User: The target is a MarR family winged helix-turn-helix transcriptional regulator from Streptomyces lincolnensis.

Target sequence: MDDIDAPLPPDELGHRVSEVFDLIGALYRRGLRKLEQGEEVEGVSVGVRSVLTLLHRYGPMTVPQMGRVMTLTRQFVQRMVNDALARGWVETTPNPAHQRSSLIRITDEGETVITTILTREHELNRQVGGDLTDAELRACKRVLKEMLRTFDHVEAD

Starting nanobody, numbered sequentially: EVQLVESGGGVVQPGGSLRLSCAASGSLSSFNLVAWYRQAPGKQRELVALINSLGNTDSADSVKGRFTISRVNAKDTVYLQMNSLRPEDTALYYCYMRRPRGPYRDEYWGQGTLVTVSS

In silico complex, binder last:
């Protein structure tokens, strides 16, 4: 008797993972277009929005930490942080004990900016799938985390 | 509902040490930022030290080198080790924890534990 919750054989798992990848690609492209439309509304680039979101979520971070989370180079992230610094939305923590990198923290003005953006996006997200369950969302997140972990160990060449 | 219970406050002489504890009733690992704040009589509440879920710490200039924040997820407990205490460290010390919830943050405060530094 087959168990509906049993792990899939590797070949079947590979096919199902490919279907998830196709959806990820489509979601990414549509999500990026939505974020770009938000740039016109709030006057905040997608890159700066991403920095503010991380700092809003985690509190103070270094540029290398943000780069690892966003899968972007330090140089690219530093440019986004510099833009946010110029707008007064983030600040550095003057701490000589941080020998390799300063901590970046979000300011009260930056919190207001990102909260406005996240509230608008939440209204859009509330329209997604009226019958989705907590169990389905947990399962989806688990699958995505497993895929991310696997690709961290896969060599590019 | 998450509840935060501080302990470890008391009366100590200048130069002494105390360790404050904050026990969380839920899983500590669900909080992205954990901190200690303090409020002295007649002053506004101020940040003392923070630690986030990535392991970053920061502290107020007035306590750098003297106070250390740490977290032990297995015990769902956050600590503040306070060394070289001074009379100006006398205050009510509050545990604070936060985590994101959608566009907002859930924030939790303890009731506070009193630290008195006097001769």
């Amino acid at each position: 008797m087959d168990d509906i919750d049993a792990p899939l054989p590797p070949d079947e798992l590979g096919h199902r993972v490919s279907e998830v990848f196709d959806l990820i690609g489509a979601l990414y492209r549509r999500g990026l277009r939505k974020l770009e439309q938000g740039e016109e509304v709030e006057g905040v680039s997608v890159g700066v929005r991403s920095v503010l979101t991380l700092l809003h979520r985690y509190g103070p971070m270094t540029v290398p930490q943000m780069g690892r989370v966003m899968t972007l180079t330090r140089q690219f992230v530093q440019r986004m942080v510099n833009d946010a610094l110029a707008r007064g939305w983030v600040e550095t923590t003057p701490n000589p004990a941080h020998q390799r990198s300063s901590l970046i923290r979000i300011t009260d003005e930056g919190e207001t900016v990102i909260t406005t953006i996240l509230t608008r996006e939440h209204e859009l997200n509330r329209q997604v799938g009226g019958d989705l369950t907590d169990a389905e969302l947990r399962a989806c997140k688990r699958v995505l985390k497993e895929m991310l972990r696997t690709f961290d160990h896969v060599e590019a060449d | 509902e998450v509840q935060l219970v501080e302990s470890g406050g008391g009366v100590v002489q200048p130069g002494g040490s105390l360790r404050l504890s904050c026990a969380a009733s839920g899983s500590l690992s669900s909080f992205n930022l954990v901190a200690w704040y303090r409020q002295a009589p007649g002053k506004q509440r101020e940040l003392v030290a923070l630690i986030n879920s990535l392991g970053n710490t920061d502290s107020a200039d007035s306590v750098k080198g003297r106070f250390t924040i740490s977290r032990v997820n297995a015990k769902d407990t956050v600590y503040l080790q306070m060394n070289s205490l001074r009379p100006e460290d006398t205050a009510l010390y509050y545990c604070y924890m936060r985590r994101p919830r959608g566009p907002y943050r859930d924030e939790y405060w303890g009731q506070g534990t009193l630290v008195t530094v006097s001769s």

Expert: Every structure and binding effect discussed here is computed, not measured.

User: What does Arg105Phe do in the binder's CDR3?

Expert: It is predicted to bind better and becomes the parent. Phenylalanine gives up arginine's salt bridge to target Glu111 but still rests against target His56. An aromatic ring may suit that histidine better than a flexible, charged chain.

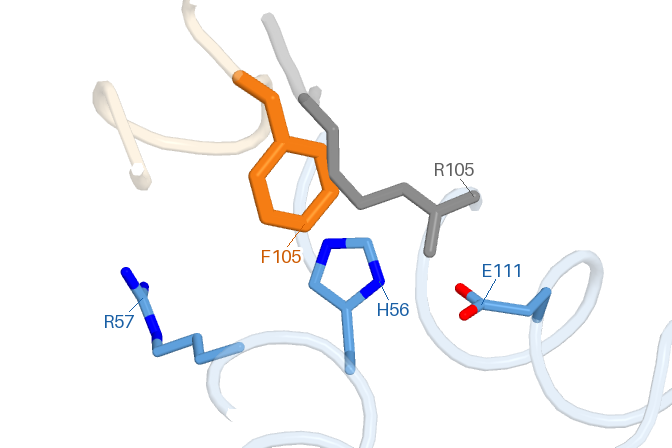
Arg105Phe with target His56, Arg57 and Glu111, with the old side chain gray, the new orange and target residues blue. The close-ups each come from a single predicted structure, whose polar contacts are dashed; some don't hold up in repeat predictions, and the text doesn't count them.

User: What about Asn32Arg + Leu54Tyr + Phe105Leu?

Expert: These are expected to hurt, so the parent stays. Arg32 adds contact with target Arg57, and Tyr54 with target Tyr58 and Val69, while Leu105 still meets target His56. Losing the ring at 105 or bringing two arginines together may outweigh the extra packing.

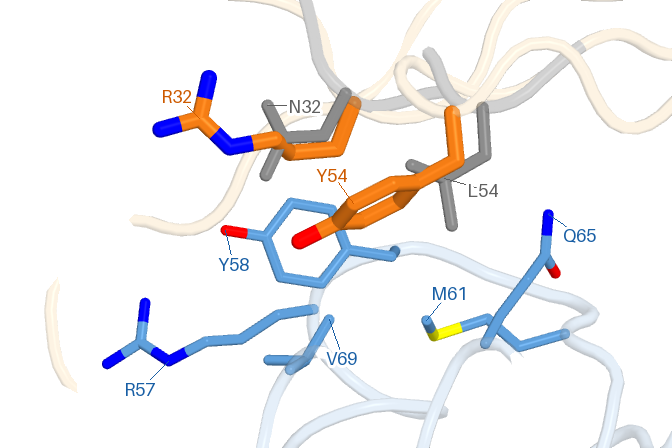
Leu54Tyr and Asn32Arg with target Arg57, Tyr58, Met61 and Val69.

User: And Leu50Phe + Arg98Val + Pro103Met?

Expert: This mutant is predicted to bind far worse and is dropped. In the parent, Leu50 touches target Pro60, Arg98 hydrogen-bonds to the target's His56 backbone, and Pro103 sits against the target helix at Leu118, Thr119 and His122. The mutant cannot be placed reliably, so its contacts are unknown.

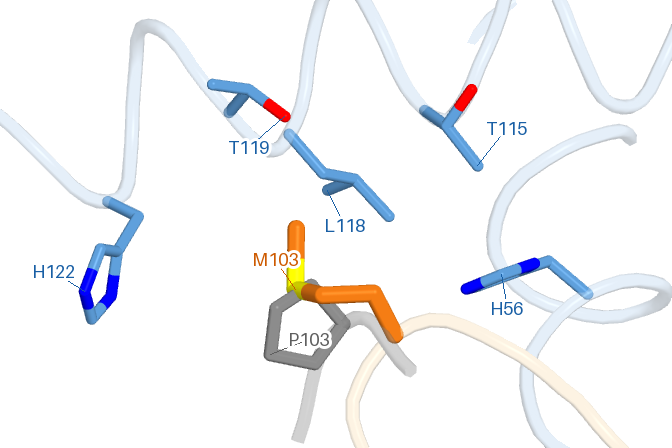
Pro103Met with target Leu118, Thr119 and His122.

User: How does Thr57Ile + Asp58Asn + Phe105Tyr fare?

Expert: It is expected to help, and all three substitutions carry forward. The pose shifts. Asn58 trades a salt bridge with target Arg105 for packing against target Leu103 and hydrogen bonds to the target's Pro60 backbone and Gln65, bonds that binder Asn56 loses. Tyr105 stays against target His56 and hydrogen-bonds to target Glu111, while Ile57 only grazes the target. The new bonds plausibly contribute, but no substitution is isolated.

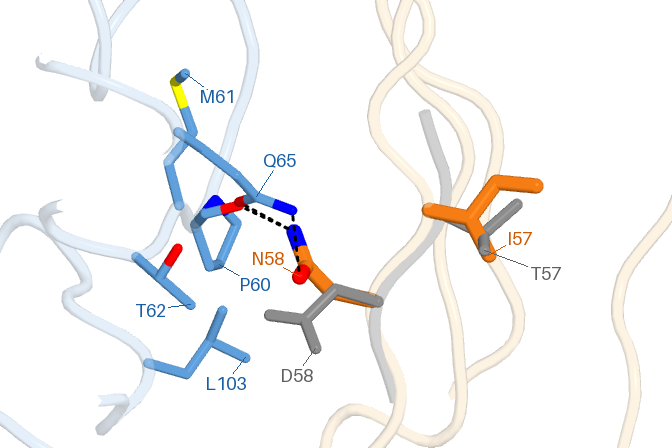
Asp58Asn and Thr57Ile with target Pro60, Gln65 and Leu103, the old binder overlaid on the new pose.

User: What happens with Asn52Leu in CDR2?

Expert: Predicted binding is far worse, so Asn52 stays. It lies against target Tyr58 and hydrogen-bonds to that residue's backbone. Leucine is similar in size but its side chain cannot make this bond, which may be why no dependable pose emerges.

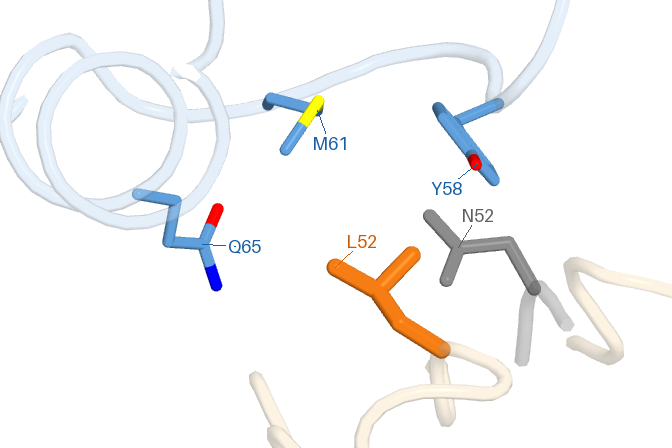
Asn52Leu with target Tyr58, Met61 and Gln65.

User: And Leu33Phe + Asn56Ile + Pro100Val?

Expert: This mutant is predicted to bind better and is the new parent. In CDR1, Phe33 covers target Gly59 as well as Tyr58. Ile56 keeps the contact with target Gln65, and Val100 reaches target His56 and Arg57, where proline had no lasting contact. Binder Arg98 also gains a salt bridge to target Glu111. Fuller nonpolar packing may outweigh the contacts lost elsewhere.

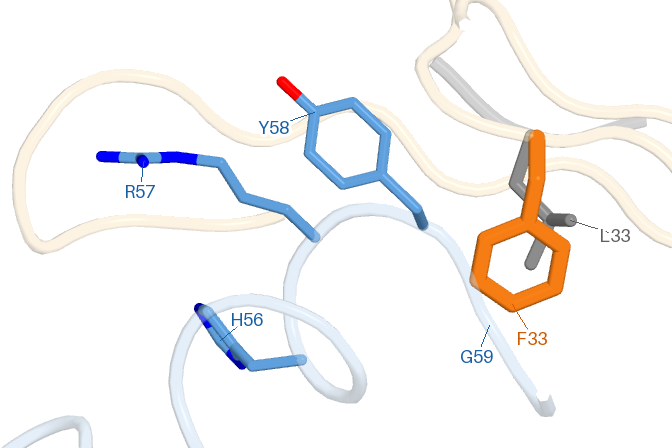
Leu33Phe with target Tyr58 and Gly59.

User: What about Leu50Arg + Pro103Tyr + Tyr105Lys?

Expert: These are expected to hurt greatly, and none is kept. Arg50 and Tyr103 retain their predecessors' partners, while Lys105 loses target Thr115 and forms a salt bridge with target Glu111. Binder Phe33 and Leu47 lose their hold on the target's Tyr58 to Pro60 stretch, perhaps because a long, charged residue at 50 disturbs that packing.

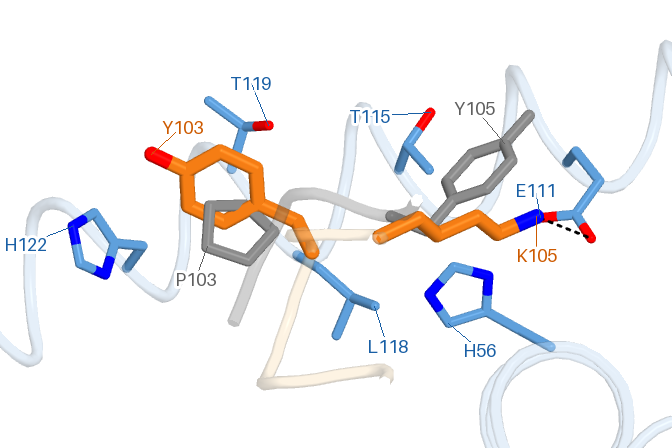
Pro103Tyr and Tyr105Lys with target His56, Glu111, Leu118 and His122.

User: How about Asn32Phe + Leu50Ser + Gly102Arg?

Expert: The mutant is predicted to bind much worse, so the parent stands. Phe32 gains packing against target Arg57 and Tyr58, but the small Ser50 lets go of target Pro60, as does binder Leu47. Arg102 also puts positive charge near target Arg57. Lost packing and repulsion are both plausible causes.

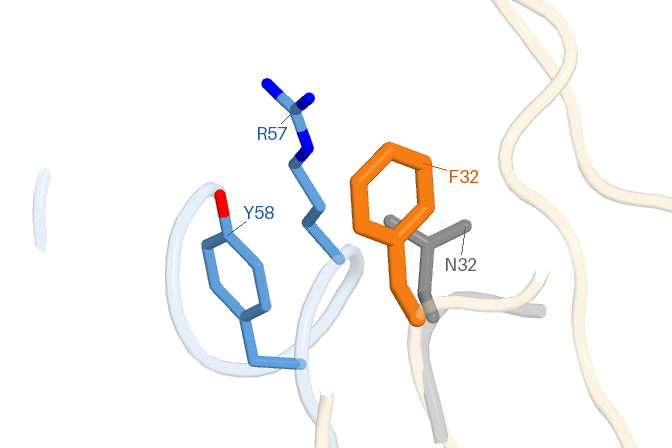
Asn32Phe with target Arg57 and Tyr58.

User: What does Leu54Tyr + Ile56His + Val100Asn do?

Expert: It is expected to hurt badly and is set aside. The binder's new Tyr54 and His56 keep the same partners, but Asn100 loses target His56. The pose shifts, and binder Leu47 and Asn58 both lose contacts with target Pro60. Bulkier CDR2 residues or a polar residue at 100 might unsettle the fit.

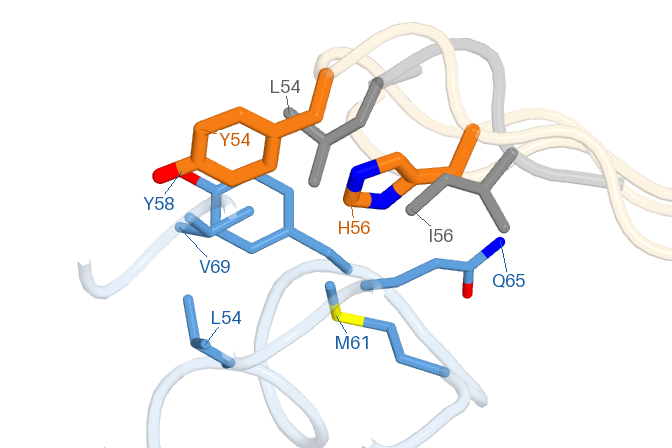
Leu54Tyr and Ile56His with target Tyr58, Gln65 and Val69.

User: And Phe33His + Ile56Pro + Pro103Thr?

Expert: Binding is predicted to be worse, leaving the parent in place. His33 adds a hydrogen bond to the target's Gly59 backbone, and Pro56 touches target Met61 instead of Gln65. Thr103 keeps target His122 but loses Leu118 and Thr119, which may cost more than the new bond returns.

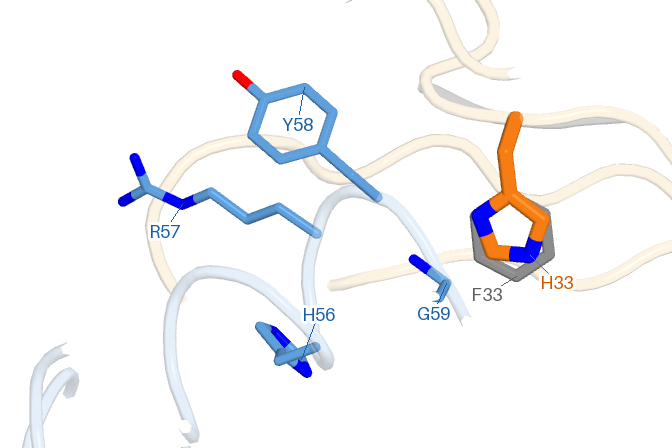
Phe33His with target Tyr58 and Gly59.

User: What about Phe33Tyr + Ile57Thr + Glu107Asp?

Expert: Predicted binding is about the same, and the parent is retained. Tyr33 preserves the ring's contacts with target Tyr58 and Gly59 and adds Pro60. Binder positions 57 and 107 have little or no target contact either way, which probably explains their tolerance.

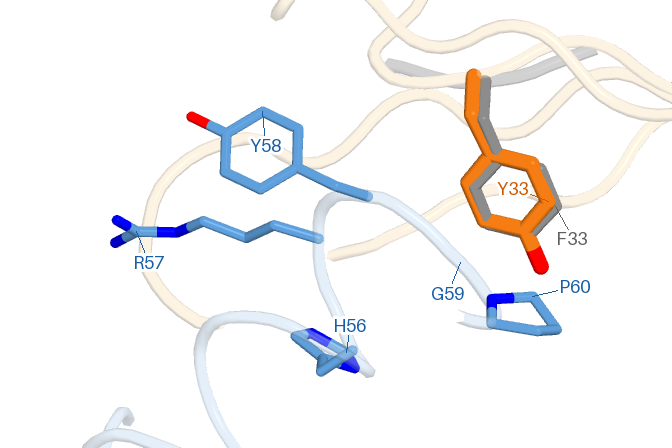
Phe33Tyr with target Tyr58, Gly59 and Pro60.

User: How does Val100Pro + Tyr105Arg + Asp106Glu fare?

Expert: It is predicted to bind worse and is not adopted. Pro100 loses valine's packing against target His56 and Arg57. Arg105 gives up target Thr115 and pairs with target Glu111, while binder Arg98 loses that same salt bridge, suggesting the arginines compete. Position 106 stays without a stable contact.

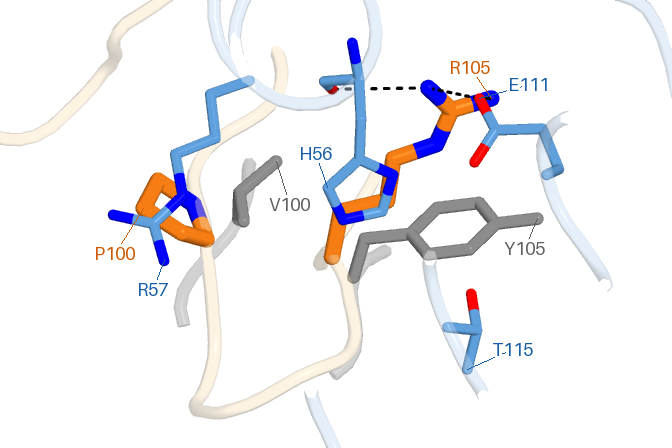
Tyr105Arg and Val100Pro with target His56, Arg57, Glu111 and Thr115.

User: And Leu54Phe + Ile56Thr + Arg98Thr?

Expert: These are expected to hurt severely and are discarded. The parent's Leu54 touches target Tyr58 and Val69, and its Ile56 touches target Gln65. The mutant has no trustworthy pose, though threonine is probably too short to replace Arg98's links to target His56 and Glu111.

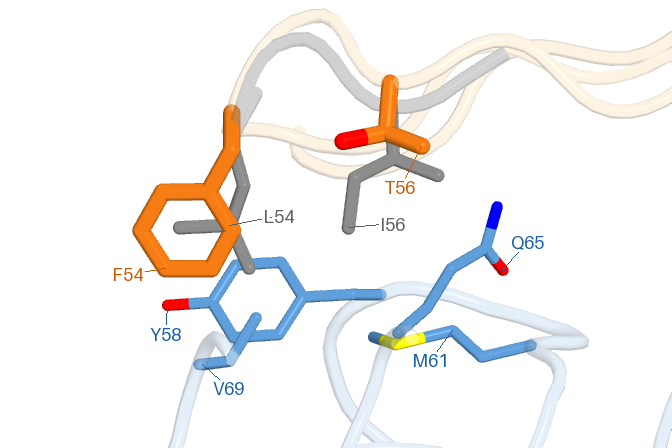
Leu54Phe and Ile56Thr with target Tyr58, Gln65 and Val69, the mutant overlaid on the parent's pose.

User: What happens with Asn32Gln + Arg98Asn + Pro103Ile?

Expert: The mutant is predicted to bind far worse, so the parent stays. Asn32 makes little contact, but Arg98 and Pro103 both engage target helices, and the mutant's placement is too uncertain to read. Every mutant replacing Arg98 shares that problem, suggesting it is an anchor, although it is never changed alone.

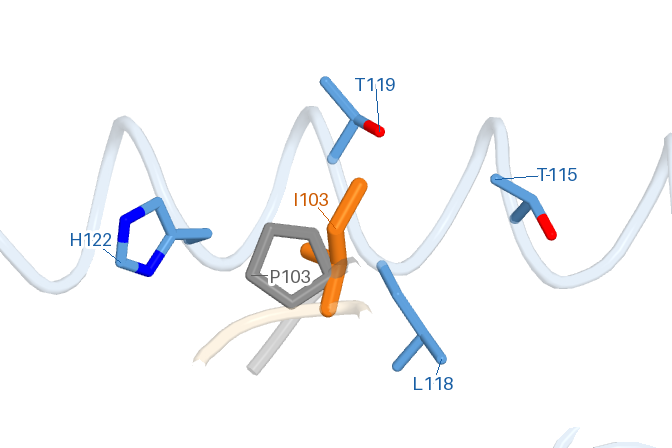
Pro103Ile with target Leu118, Thr119 and His122.

User: What about Leu50Ile + Asn58Gly + Gly102Ser?

Expert: Expected binding is essentially unchanged, and the parent remains. Ile50 keeps target Pro60 and adds Gly59, while Ser102 only brushes the target. Gly58 loses asparagine's hydrogen bonds to target Pro60 and Gln65, and the contacts do not explain why that costs so little.

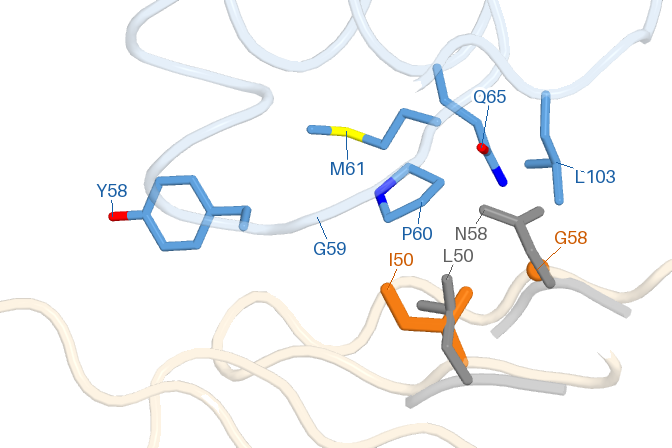
Leu50Ile and Asn58Gly with target Gly59, Pro60, Gln65 and Leu103.

User: Which design is best overall?

Expert: The parent carrying Leu33Phe + Asn56Ile + Thr57Ile + Asp58Asn + Pro100Val + Arg105Tyr. It is predicted to bind far better than the start, with moderate confidence in its interface.

Its sequence: EVQLVESGGGVVQPGGSLRLSCAASGSLSSFNFVAWYRQAPGKQRELVALINSLGIINSADSVKGRFTISRVNAKDTVYLQMNSLRPEDTALYYCYMRRVRGPYYDEYWGQGTLVTVSS

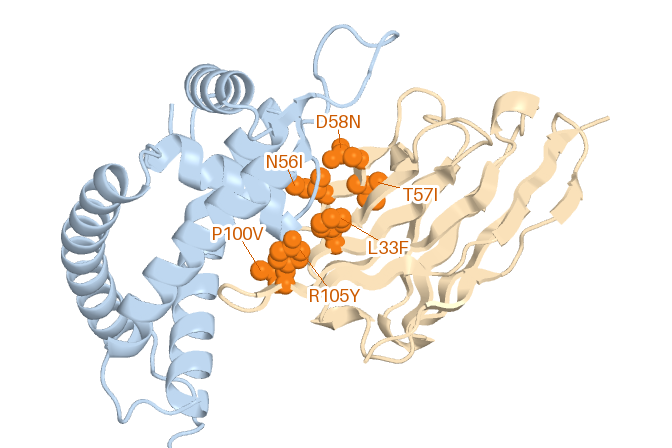
The final complex, target pale blue and binder pale orange, with side chains that differ from the start as orange spheres.

User: What does this target want from a binder?

Expert: The predictions favor nonpolar packing around a few polar anchors. Single substitutions support the binder's Asn52, bonded to the target's Tyr58 backbone, and an aromatic ring at 105 against target His56.

The remaining evidence comes from combined substitutions. It favors Arg98 reaching target His56 and Glu111, phenylalanine or tyrosine at 33 over target Tyr58 and Gly59, and leucine or isoleucine at 50 against target Pro60. It also favors Leu54 beside target Tyr58 and Val69, Val100 against target His56 and Arg57, and Pro103 on the target helix from Leu118 to His122. Binder positions 57 and 107 appear tolerant, and 58 accepts glycine in the combination tried.

The predictions argue against replacing Asn52 or Arg98, putting polar residues at 50 or aromatic ones at 54, adding positive charge at 32 or 102 near target Arg57, and trading the ring at 105 for a salt bridge.